Computed variants of an antibody Fv against an HTH domain protein

Target, HTH domain protein from the Terrabacteria group: MNVGLNKTEKKVIELLIENPSMTSIELSEKIGVTKRTIERAFKSLQEKEMIERIGSKRDVNWIVAR
Starting antibody Fv, heavy chain (HC) and light chain (LC): VH: QVQLLESGGGLVQPGRSLRLSCAASGFISNKDFMHWVRQPPGKGLEWVSGSRELIDYTVYADSVKGRFTISRDSAKNSLHLQMNSLRVEDTALYYCAKDGRSGNRSQPLRQGMDIWGQGTMVTVSS VL: AIRMTQSPSSLSASVGDRVTITCRASQSIVILLNWYQQKPGKAPNLLIYAASYLQSGVPSRFSGSGSGTDFTLTISSLQPEDFATYYCQQDYRAPDTFGGGTKVEIK

Structure prediction before any mutation:
């Protein structure tokens, strides 16, 4: 199983560890990539079981595996 | 089974340094989140620092930030805590701990600290 | 950092009693709350993770509940081996924090 993470994925994980409620828009602004790039990173990280979405539609939290 | 054993504690004067080690028996992945947690004699648990090697991530409690440095030595399968500018209030039993991990999709990805060492005592006293 | 307030700080109970310990977070931690048991001279031992999931090997008399800011650890029928200090800990947002502990003593 591929457990490698690209630079964007590593930065996403780091930011979510300190603020699980960050949105894709906020992450895109902080990292300096497009929202689409962040959304692809989310999908990739979920497939790798590195993040888990919890909470409601209005109160989404991305919990990083430890 | 992973087992953790801390060492490097001792009696030191304020302002001095100590380096704690945590030897692991069994496999520790670079994906594992590792911790230092301390407990002053007769008092409660206080989280000190955490590290995830996969993303070069380290984090510290405010009380130790700038003075303590957590690090991993994957070749020696060990975790370390460099403690500089020690203060009397740093006196505590220092534990090394590891978060649990599950390959089972039906369980939460966050599983708390399920492996702990026995601790190493640090006493800072003039 | 997220403050964790645990109550009571101590309690006295008899074998067979139902014991309830509470933990309150200064902000929502959703369900990212763990409970640990610690006996004198020993390392903490994980009891419950993610608010309500029982760690392997932990007796079913232990249960956890809550979400948001208010959480409860319950021991349905206290046993002699349950006299210990109990800690909650949030792992929602680094840096992690522990509650102040609840010492459960024999009456």
């Amino acid at each position: 199983m591929n457990v490698g993470l690209n630079k964007t994925e590593k930065k996403v994980i780091e930011l979510l560890i300190e603020n699980p409620s960050m949105t894709s828009i906020e992450l895109s602004e902080k990292i300096g990539v497009t929202k689409r790039t962040i959304e692809r990173a989310f999908k990739s990280l979920q497939e790798k079981e590195m993040i888990e979405r919890i909470g409601s539609k209005r109160d989404v939290n991305w919990i990083v595996a430890r | 089974q992973v087992q953790l054993l801390e060492s490097g504690g001792g009696l030191v004067q304020p302002g001095r340094s100590l380096r704690l080690s945590c030897a692991a028996s069994g496999f520790i992945s670079n994906k594992d989140f590792m911790h230092w947690v301390r407990q002053p004699p007769g008092k409660g648990l206080e989280w000190v620092s955490g590290s995830r090697e996969l993303i070069d991530y380290t984090v510290y409690a405010d009380s130790v930030k700038g003075r303590f440095t957590i690090s991993r030595d994957s070749a020696k399968n060990s975790l370390h805590l460099q403690m500089n500018s020690l203060r009397v209030e740093d006196t505590a039993l220092y534990y090394c701990a590891k978060d649990g991990r599950s390959g089972n999709r039906s369980q939460p990805l966050r599983q708390g600290m399920d492996i702990w060492g026995q601790g190493t005592m640090v006493t800072v006293s003039s | 950092a997220i403050r964790m307030t645990q109550s009571p700080s101590s309690l006295s109970a008899s074998v067979g009693d139902r014991v309830t310990i509470t933990c309150r977070a200064s902000q929502s931690i959703v369900i990212l709350l763990n409970w640990y048991q610690q006996k004198p001279g020993k390392a903490p031992n994980l009891l419950i993770y993610a608010a309500s999931y029982l760690q392997s090997g932990v007796p079913s008399r232990f249960s956890g509940s809550g979400s948001g800011t208010d959480f409860t650890l319950t021991i349905s029928s206290l046993q002699p081996e349950d006299f210990a200090t109990y800690y909650c800990q949030q792992d929602y947002r680094a840096p992690d924090t522990f509650g102040g502990g609840t010492k459960v003593e024999i009456k």

Both the structures and the binding outcomes below are computed, the outcomes being inferred from predicted interfaces; nothing here is measured, and whether any design really binds is unknown. Residues are numbered sequentially along each chain as shown.

The target is a small helix-turn-helix domain, a fold best known for binding DNA. The modelled site combines helix residues Lys10, Ile13, Glu14, Ile17 and Glu18, strand residues Ile51, Glu52, Ile54, Asn61, Ile63 and Val64, and loop residues that include Leu5, Pro20, Glu49, Ala65 and Arg66. It is a greasy surface edged with charge. In the starting model, CDR-H2 lies over the helices, with HC Ile55 on Lys10 and Ile13 and HC Tyr57 on Glu14 and Ile17. CDR-H3 runs along the strands and Arg66, while the light chain covers Pro20, Asn61, Ile63 and the end of the helix at Glu18.

Variant 1. HC Leu54Val + LC Tyr92Lys gives a predicted loss, and the parent sequence stays as it is. In CDR-L3, Tyr92 rests against target Pro20, Asn61 and Ile63 and hydrogen-bonds to Asn61. Lys92 keeps the hydrogen bond but not the packing, probably because a charged, flexible chain suits this greasy patch less than an aromatic ring. In CDR-H2, residue 54 moves its contact from target Leu5 to Asn2. HC Tyr57 also loses its hydrogen bond to Glu18. The two substitutions are not separated.

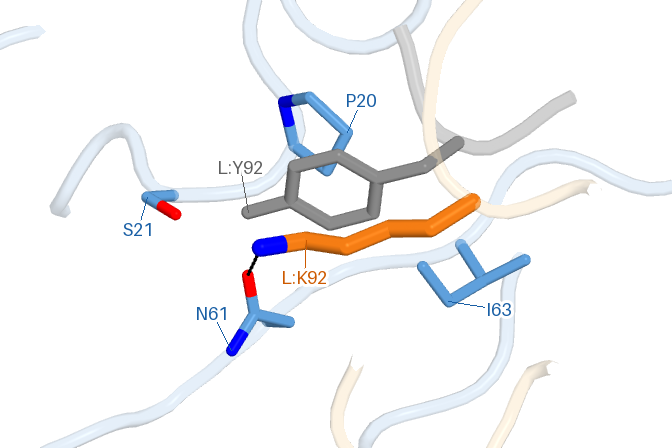
LC Tyr92Lys beside target Pro20, Ser21, Asn61 and Ile63, with the old side chain gray, the new one orange and the target residues blue. These views use one predicted model apiece and draw its polar contacts as dashes; only those that persist from model to model count as bonds in the text.

Variant 2. HC Ile55Val + LC Asp96Arg is again a predicted loss against the unchanged parent sequence. The CDR-H2 substitution looks mild: Val55 still touches Lys10 and Ile13 and adds Glu14. In CDR-L3, Asp96 forms a salt bridge with target Arg66, and Arg96 has no steady contact. Reversing the charge opposite an arginine is the likelier problem, though the pair is tested only together.

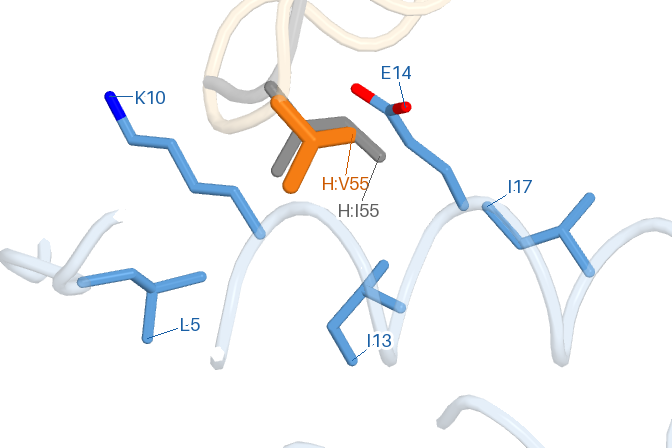
HC Ile55Val beside target Leu5, Lys10, Ile13, Glu14 and Ile17.

Variant 3. HC Gln107Arg + LC Leu32Glu brings a large predicted gain, and both substitutions enter the parent sequence. In CDR-H3, Gln107 has no steady target contact, whereas Arg107 packs against Glu52 and forms a salt bridge with it. That is a plausible source of the gain, as opposite charges attract. In CDR-L1, Glu32 keeps the contact Leu32 had with Ile63, and nothing in the contacts shows what the acid adds.

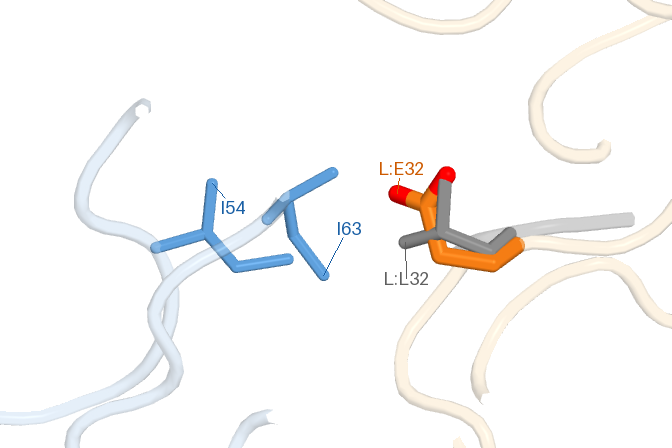
LC Leu32Glu beside target Ile54 and Ile63.

Variant 4. HC Ile55Ala + HC Asp99Glu causes a large predicted loss; neither is kept. Ala55, in CDR-H2, still meets Lys10 but no longer reaches Ile13, which fits its much smaller side chain. Glu99, in CDR-H3, preserves both the packing and the salt bridge that Asp99 made with target Arg66. HC Tyr57 loses its contacts with Glu18 as well. The contacts point toward position 55, without proving it.

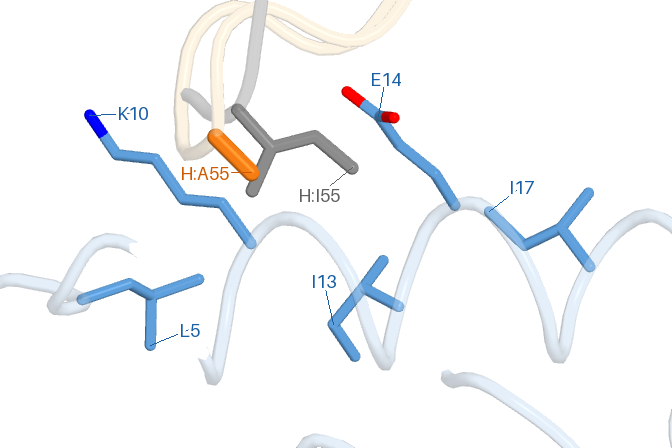
HC Ile55Ala beside target Leu5, Lys10, Ile13, Glu14 and Ile17.

Variant 5. With HC Pro108Asn + LC Tyr92Met, the prediction is a large loss, and the parent sequence stands. Met92 covers the same Pro20, Asn61 and Ile63 as Tyr92 but gives up the hydrogen bond to Asn61, which a thioether side chain replaces poorly. In CDR-H3, residue 108 makes only marginal contact either way, with Glu52 before and with Glu52 and Ile63 after. LC Arg93 also loses its packing on Glu18 and Asn19.

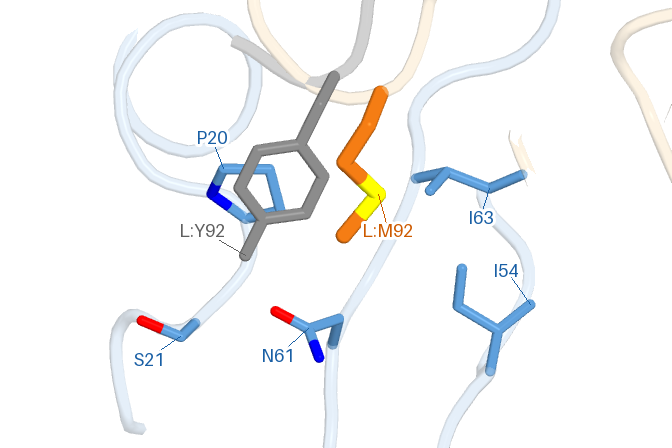
LC Tyr92Met beside target Pro20, Ser21, Ile54, Asn61 and Ile63.

Variant 6. HC Leu109Arg + HC Arg110Tyr, neighbors in CDR-H3, produces a large predicted loss and is dropped. Leu109 packs against Ile51, Glu52 and Ala65, and its backbone hydrogen-bonds to Glu52 and Arg66; Arg109 retains only the Ala65 packing. Arg110 touches Ile63 and Arg66 and hydrogen-bonds to the backbone of Val64, while Tyr110 keeps Ile63 alone. A likely reason is that a charged chain fills a greasy position badly, but the shares of the two substitutions are unknown.

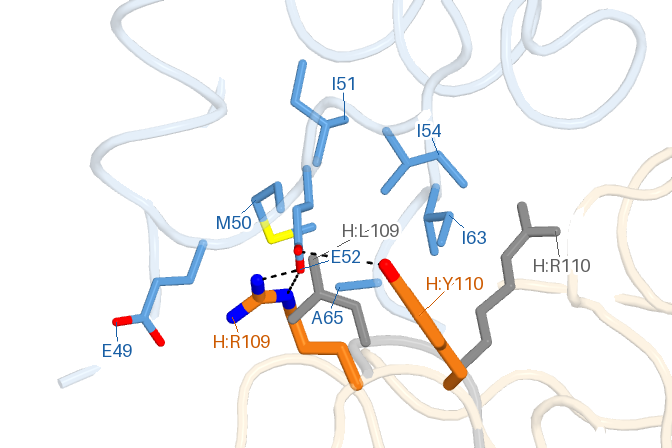
HC Leu109Arg and HC Arg110Tyr beside target Glu49, Met50, Ile51, Glu52, Ile54, Ile63 and Ala65.

Variant 7. HC Tyr57His + HC Arg110Val is a large predicted loss too, so the parent sequence carries on. In CDR-H2, Tyr57 spans Glu14, Ile17 and Glu18 and hydrogen-bonds to Glu18; His57, a smaller ring, holds only Glu14 and Ile17. Val110 keeps Ile63 but loses Arg66 and the hydrogen bond to the Val64 backbone. It also removes a like charge near Arg66, which evidently does not compensate. New contacts from HC Asn30, HC Lys31 and LC Val30 do not rescue the prediction.

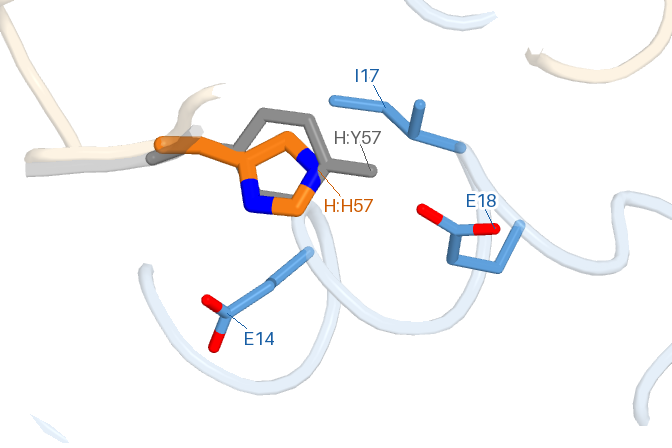
HC Tyr57His beside target Glu14, Ile17 and Glu18.

Variant 8. HC Phe33Trp + HC Leu109Arg results in a large predicted loss, and both are discarded. Phe33, in CDR-H1, lies against target Arg66; Trp33 contacts Ile17 instead. Arg109 loses nearly everything Leu109 had, leaving a marginal touch on Arg66, where like charges would be expected to repel. HC Arg110 loses Ile63 and its hydrogen bond to the Val64 backbone. Which substitution disturbs CDR-H3 cannot be told from this pair.

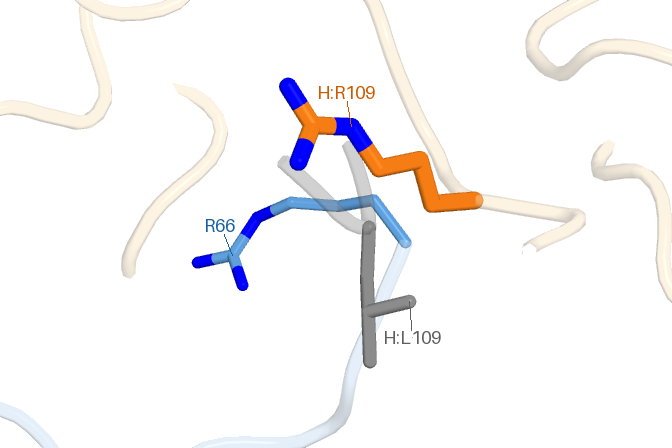
HC Leu109Arg beside target Arg66, with the old binder laid onto the new pose.

Variant 9. For HC Arg101Ile + LC Tyr92Trp, a large loss is predicted and the parent sequence is unchanged. Trp92 still packs on Pro20, Asn61 and Ile63 but lacks the hydrogen bond to Asn61, so aromatic bulk alone does not appear sufficient. In CDR-H3, Arg101 only grazes Arg66, and Ile101 has no steady contact. LC Arg93 also gives up its hydrogen bond to the backbone of Glu18.

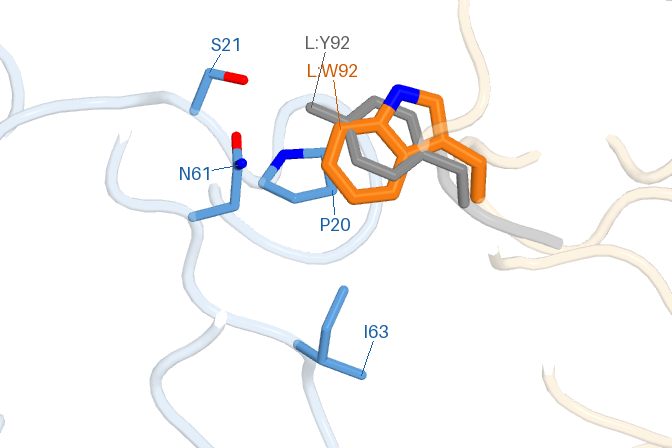
LC Tyr92Trp beside target Pro20, Ser21, Asn61 and Ile63.

Variant 10. HC Lys31Ser + HC Gln111Lys yields a predicted gain, and both substitutions join the parent sequence. Lys31, in CDR-H1, packs against target Met1; Ser31 makes only a slight contact with Arg66. Residue 111, in CDR-H3, has no steady target contact before or after. The contacts therefore do not explain the gain, although removing a positive charge from the neighborhood of Arg66 may help.

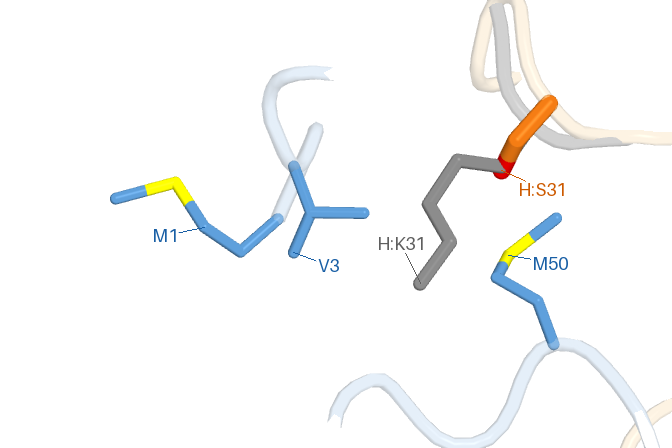
HC Lys31Ser beside target Met1, Val3 and Met50.

Variant 11. HC Ile55Leu + LC Asp96Leu leads to a large predicted loss, so neither is carried forward. Leu55 touches the same Lys10, Ile13 and Glu14 as Ile55. Leu96, by contrast, has no steady contact where Asp96 has its salt bridge with Arg66, and an uncharged side chain cannot replace that pairing. This is the clearest change in the contacts, yet a cost from Leu55 is not excluded.

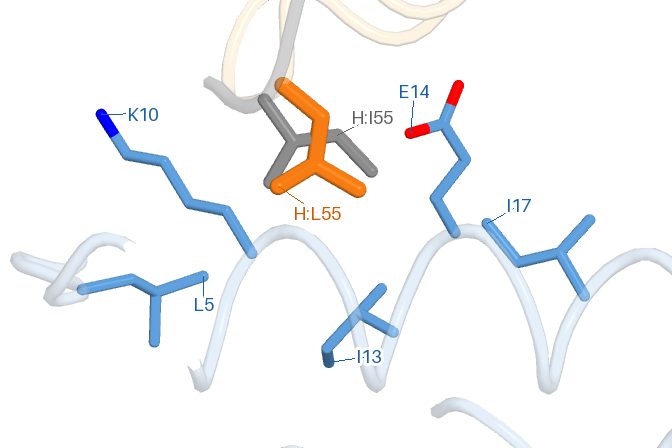
HC Ile55Leu beside target Leu5, Lys10, Ile13, Glu14 and Ile17.

Variant 12. LC Asp91Tyr + LC Arg93Gln, both in CDR-L3, brings a large predicted loss and leaves the parent sequence in place. Arg93 packs on Glu18 and hydrogen-bonds to Asn19; Gln93 has a hydrogen bond to the Glu18 backbone instead. Losing a positive charge beside Glu18 is a reasonable explanation. Residue 91 has just a faint contact with Arg66 either way, though Tyr91 also removes an acid near that arginine.

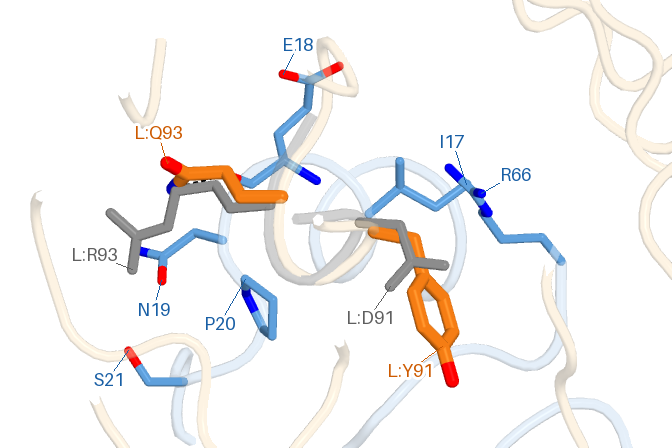
LC Arg93Gln and LC Asp91Tyr beside target Ile17, Glu18, Asn19, Pro20, Ser21 and Arg66.

Variant 13. HC Leu54Met + LC Arg93Leu shows a predicted loss, and the parent sequence remains. Leu93 keeps its packing on Glu18 but not the hydrogen bond to Asn19, and it too lacks the positive charge that suits Glu18. Met54 leaves Leu5 for Met50. Around it, HC Ile55 loses Lys10 and Ile13, and HC Tyr57 loses Glu14, so either substitution could contribute.

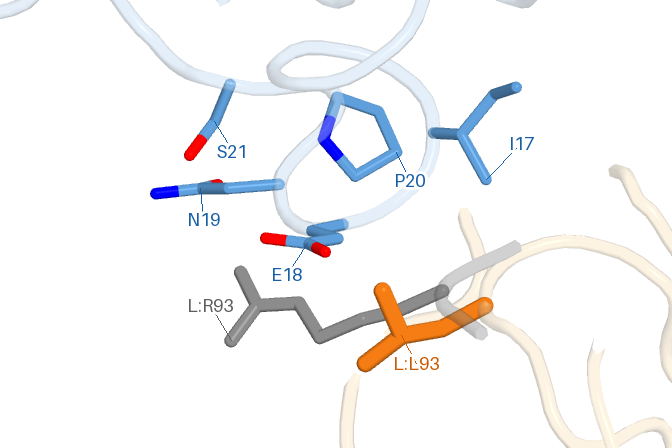
LC Arg93Leu beside target Ile17, Glu18, Asn19, Pro20 and Ser21.

Variant 14. HC Leu54Phe + LC Glu32Lys is a large predicted loss, and neither substitution is retained. Phe54 gathers more contact than Leu54, reaching Val3, Leu5, Ile13 and Met50, and Lys32 touches Ile54 as well as Ile63. HC Phe27 and HC Asn30 gain contacts at Met1 and Asn2. The contacts do not account for this result; they show only that a broader interface need not be a better one in these predictions.

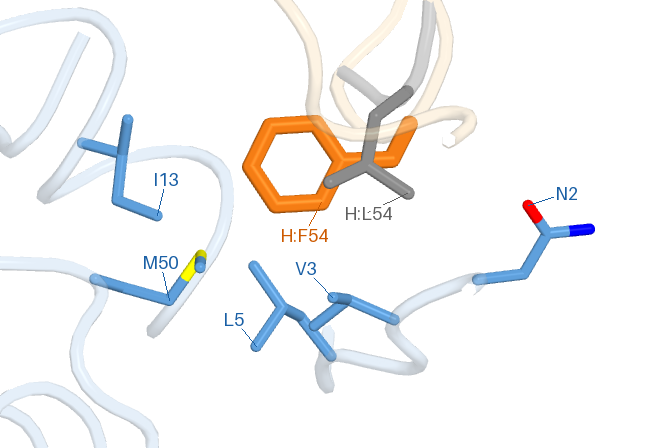
HC Leu54Phe beside target Asn2, Val3, Leu5, Ile13 and Met50.

Variant 15. HC Arg52Met + HC Leu54Ile, both in CDR-H2, gives a predicted gain and becomes part of the parent sequence. Arg52 hydrogen-bonds to the backbone of Ala65; Met52 trades that for packing on Arg66. Ile54 holds Leu5 and adds Val3. HC Phe27 now meets Met1, and HC Asn30 packs on Asn2 with a backbone hydrogen bond. Taking a positive charge away from Arg66 may contribute, but the two substitutions are not separated.

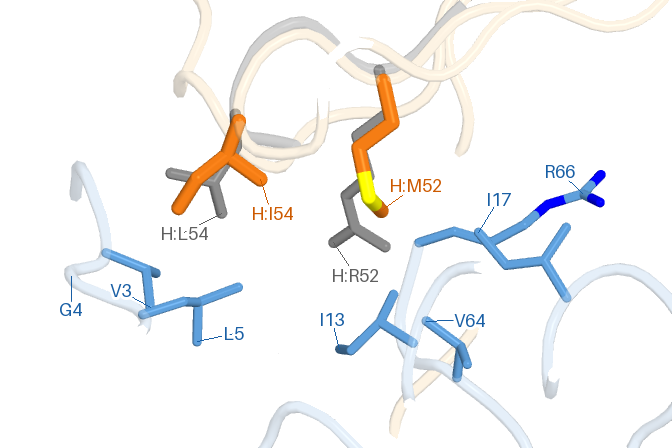
HC Arg52Met and HC Leu54Ile beside target Val3, Gly4, Leu5, Ile13, Ile17, Val64 and Arg66.

Variant 16. HC Ser31Leu + HC Phe33Asp, both in CDR-H1, makes for a large predicted loss, and the parent sequence is kept. Leu31 packs on Val3 and Met50 just as Ser31 does. Asp33 stays against Arg66 and gains a salt bridge with it, but HC Asp99 loses its own, so the new acid may merely compete for the same arginine. HC Asn30 also loses its packing on Asn2 and its side-chain hydrogen bond to the Val3 backbone.

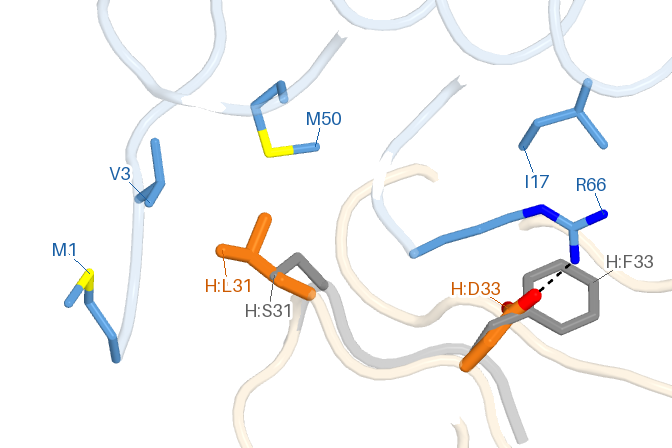
HC Ser31Leu and HC Phe33Asp beside target Met1, Val3, Ile17, Met50 and Arg66.

The best design overall is the parent sequence after variant 15, a large predicted gain over the start. It carries HC Lys31Ser, Arg52Met, Leu54Ile, Gln107Arg and Gln111Lys, with LC Leu32Glu.

Final design, HC and LC: VH: QVQLLESGGGLVQPGRSLRLSCAASGFISNSDFMHWVRQPPGKGLEWVSGSMEIIDYTVYADSVKGRFTISRDSAKNSLHLQMNSLRVEDTALYYCAKDGRSGNRSRPLRKGMDIWGQGTMVTVSS VL: AIRMTQSPSSLSASVGDRVTITCRASQSIVIELNWYQQKPGKAPNLLIYAASYLQSGVPSRFSGSGSGTDFTLTISSLQPEDFATYYCQQDYRAPDTFGGGTKVEIK

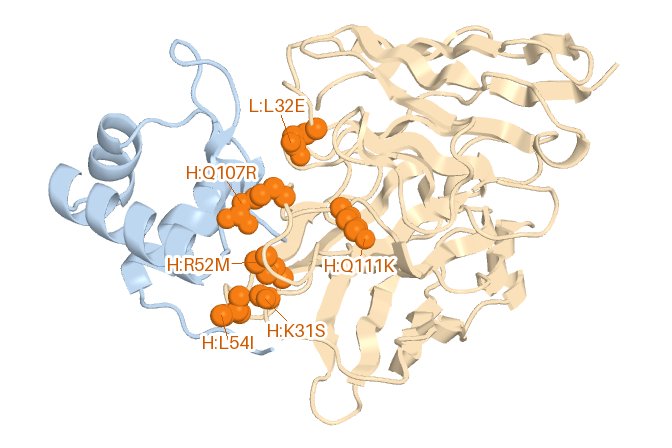
The whole final complex, with the target pale blue, the binder pale orange and the side chains that differ from the start as orange spheres.

What the predictions favor for this target is a greasy core with well-placed charges around it. Over the helices, HC Ile55 is best left alone: Val, Ala and Leu all appear in losing variants, each time beside another substitution. HC Tyr57 offers a ring for Glu14 and Ile17 and a hydrogen bond to Glu18. At HC 54, Ile is the only replacement found in a gain, while Val, Met and Phe all occur in losses.

Along the strands, HC 109 calls for a greasy side chain, since Arg accompanies a large loss in both variants that carry it. HC Arg110 is worth keeping despite its like charge near Arg66, and HC Arg107 suits the acidic pair Glu49 and Glu52. On the light chain, Tyr92 seems to need both its packing and its hydrogen bond to Asn61, because Lys, Met and Trp each keep only one and each falls in a losing variant. Arg93 belongs beside Glu18 and Asn19. Glu32 is favored over Leu and Lys, though only in pairs and without a clear reason.

Target Arg66 wants acids, supplied by HC Asp99 and LC Asp96; replacing Asp96 with Arg or Leu coincides with losses. An additional acid at HC 33 does not help in its pairing, and Phe is preferred there. Both gains that remove a positive charge from HC 31 or HC 52 fit the same picture. What to avoid, then, is positive charge in the greasy contacts, loss of the acids facing Arg66, and extra bulk added for contact alone. Nearly all of this rests on paired substitutions, so each lesson about a single position remains provisional.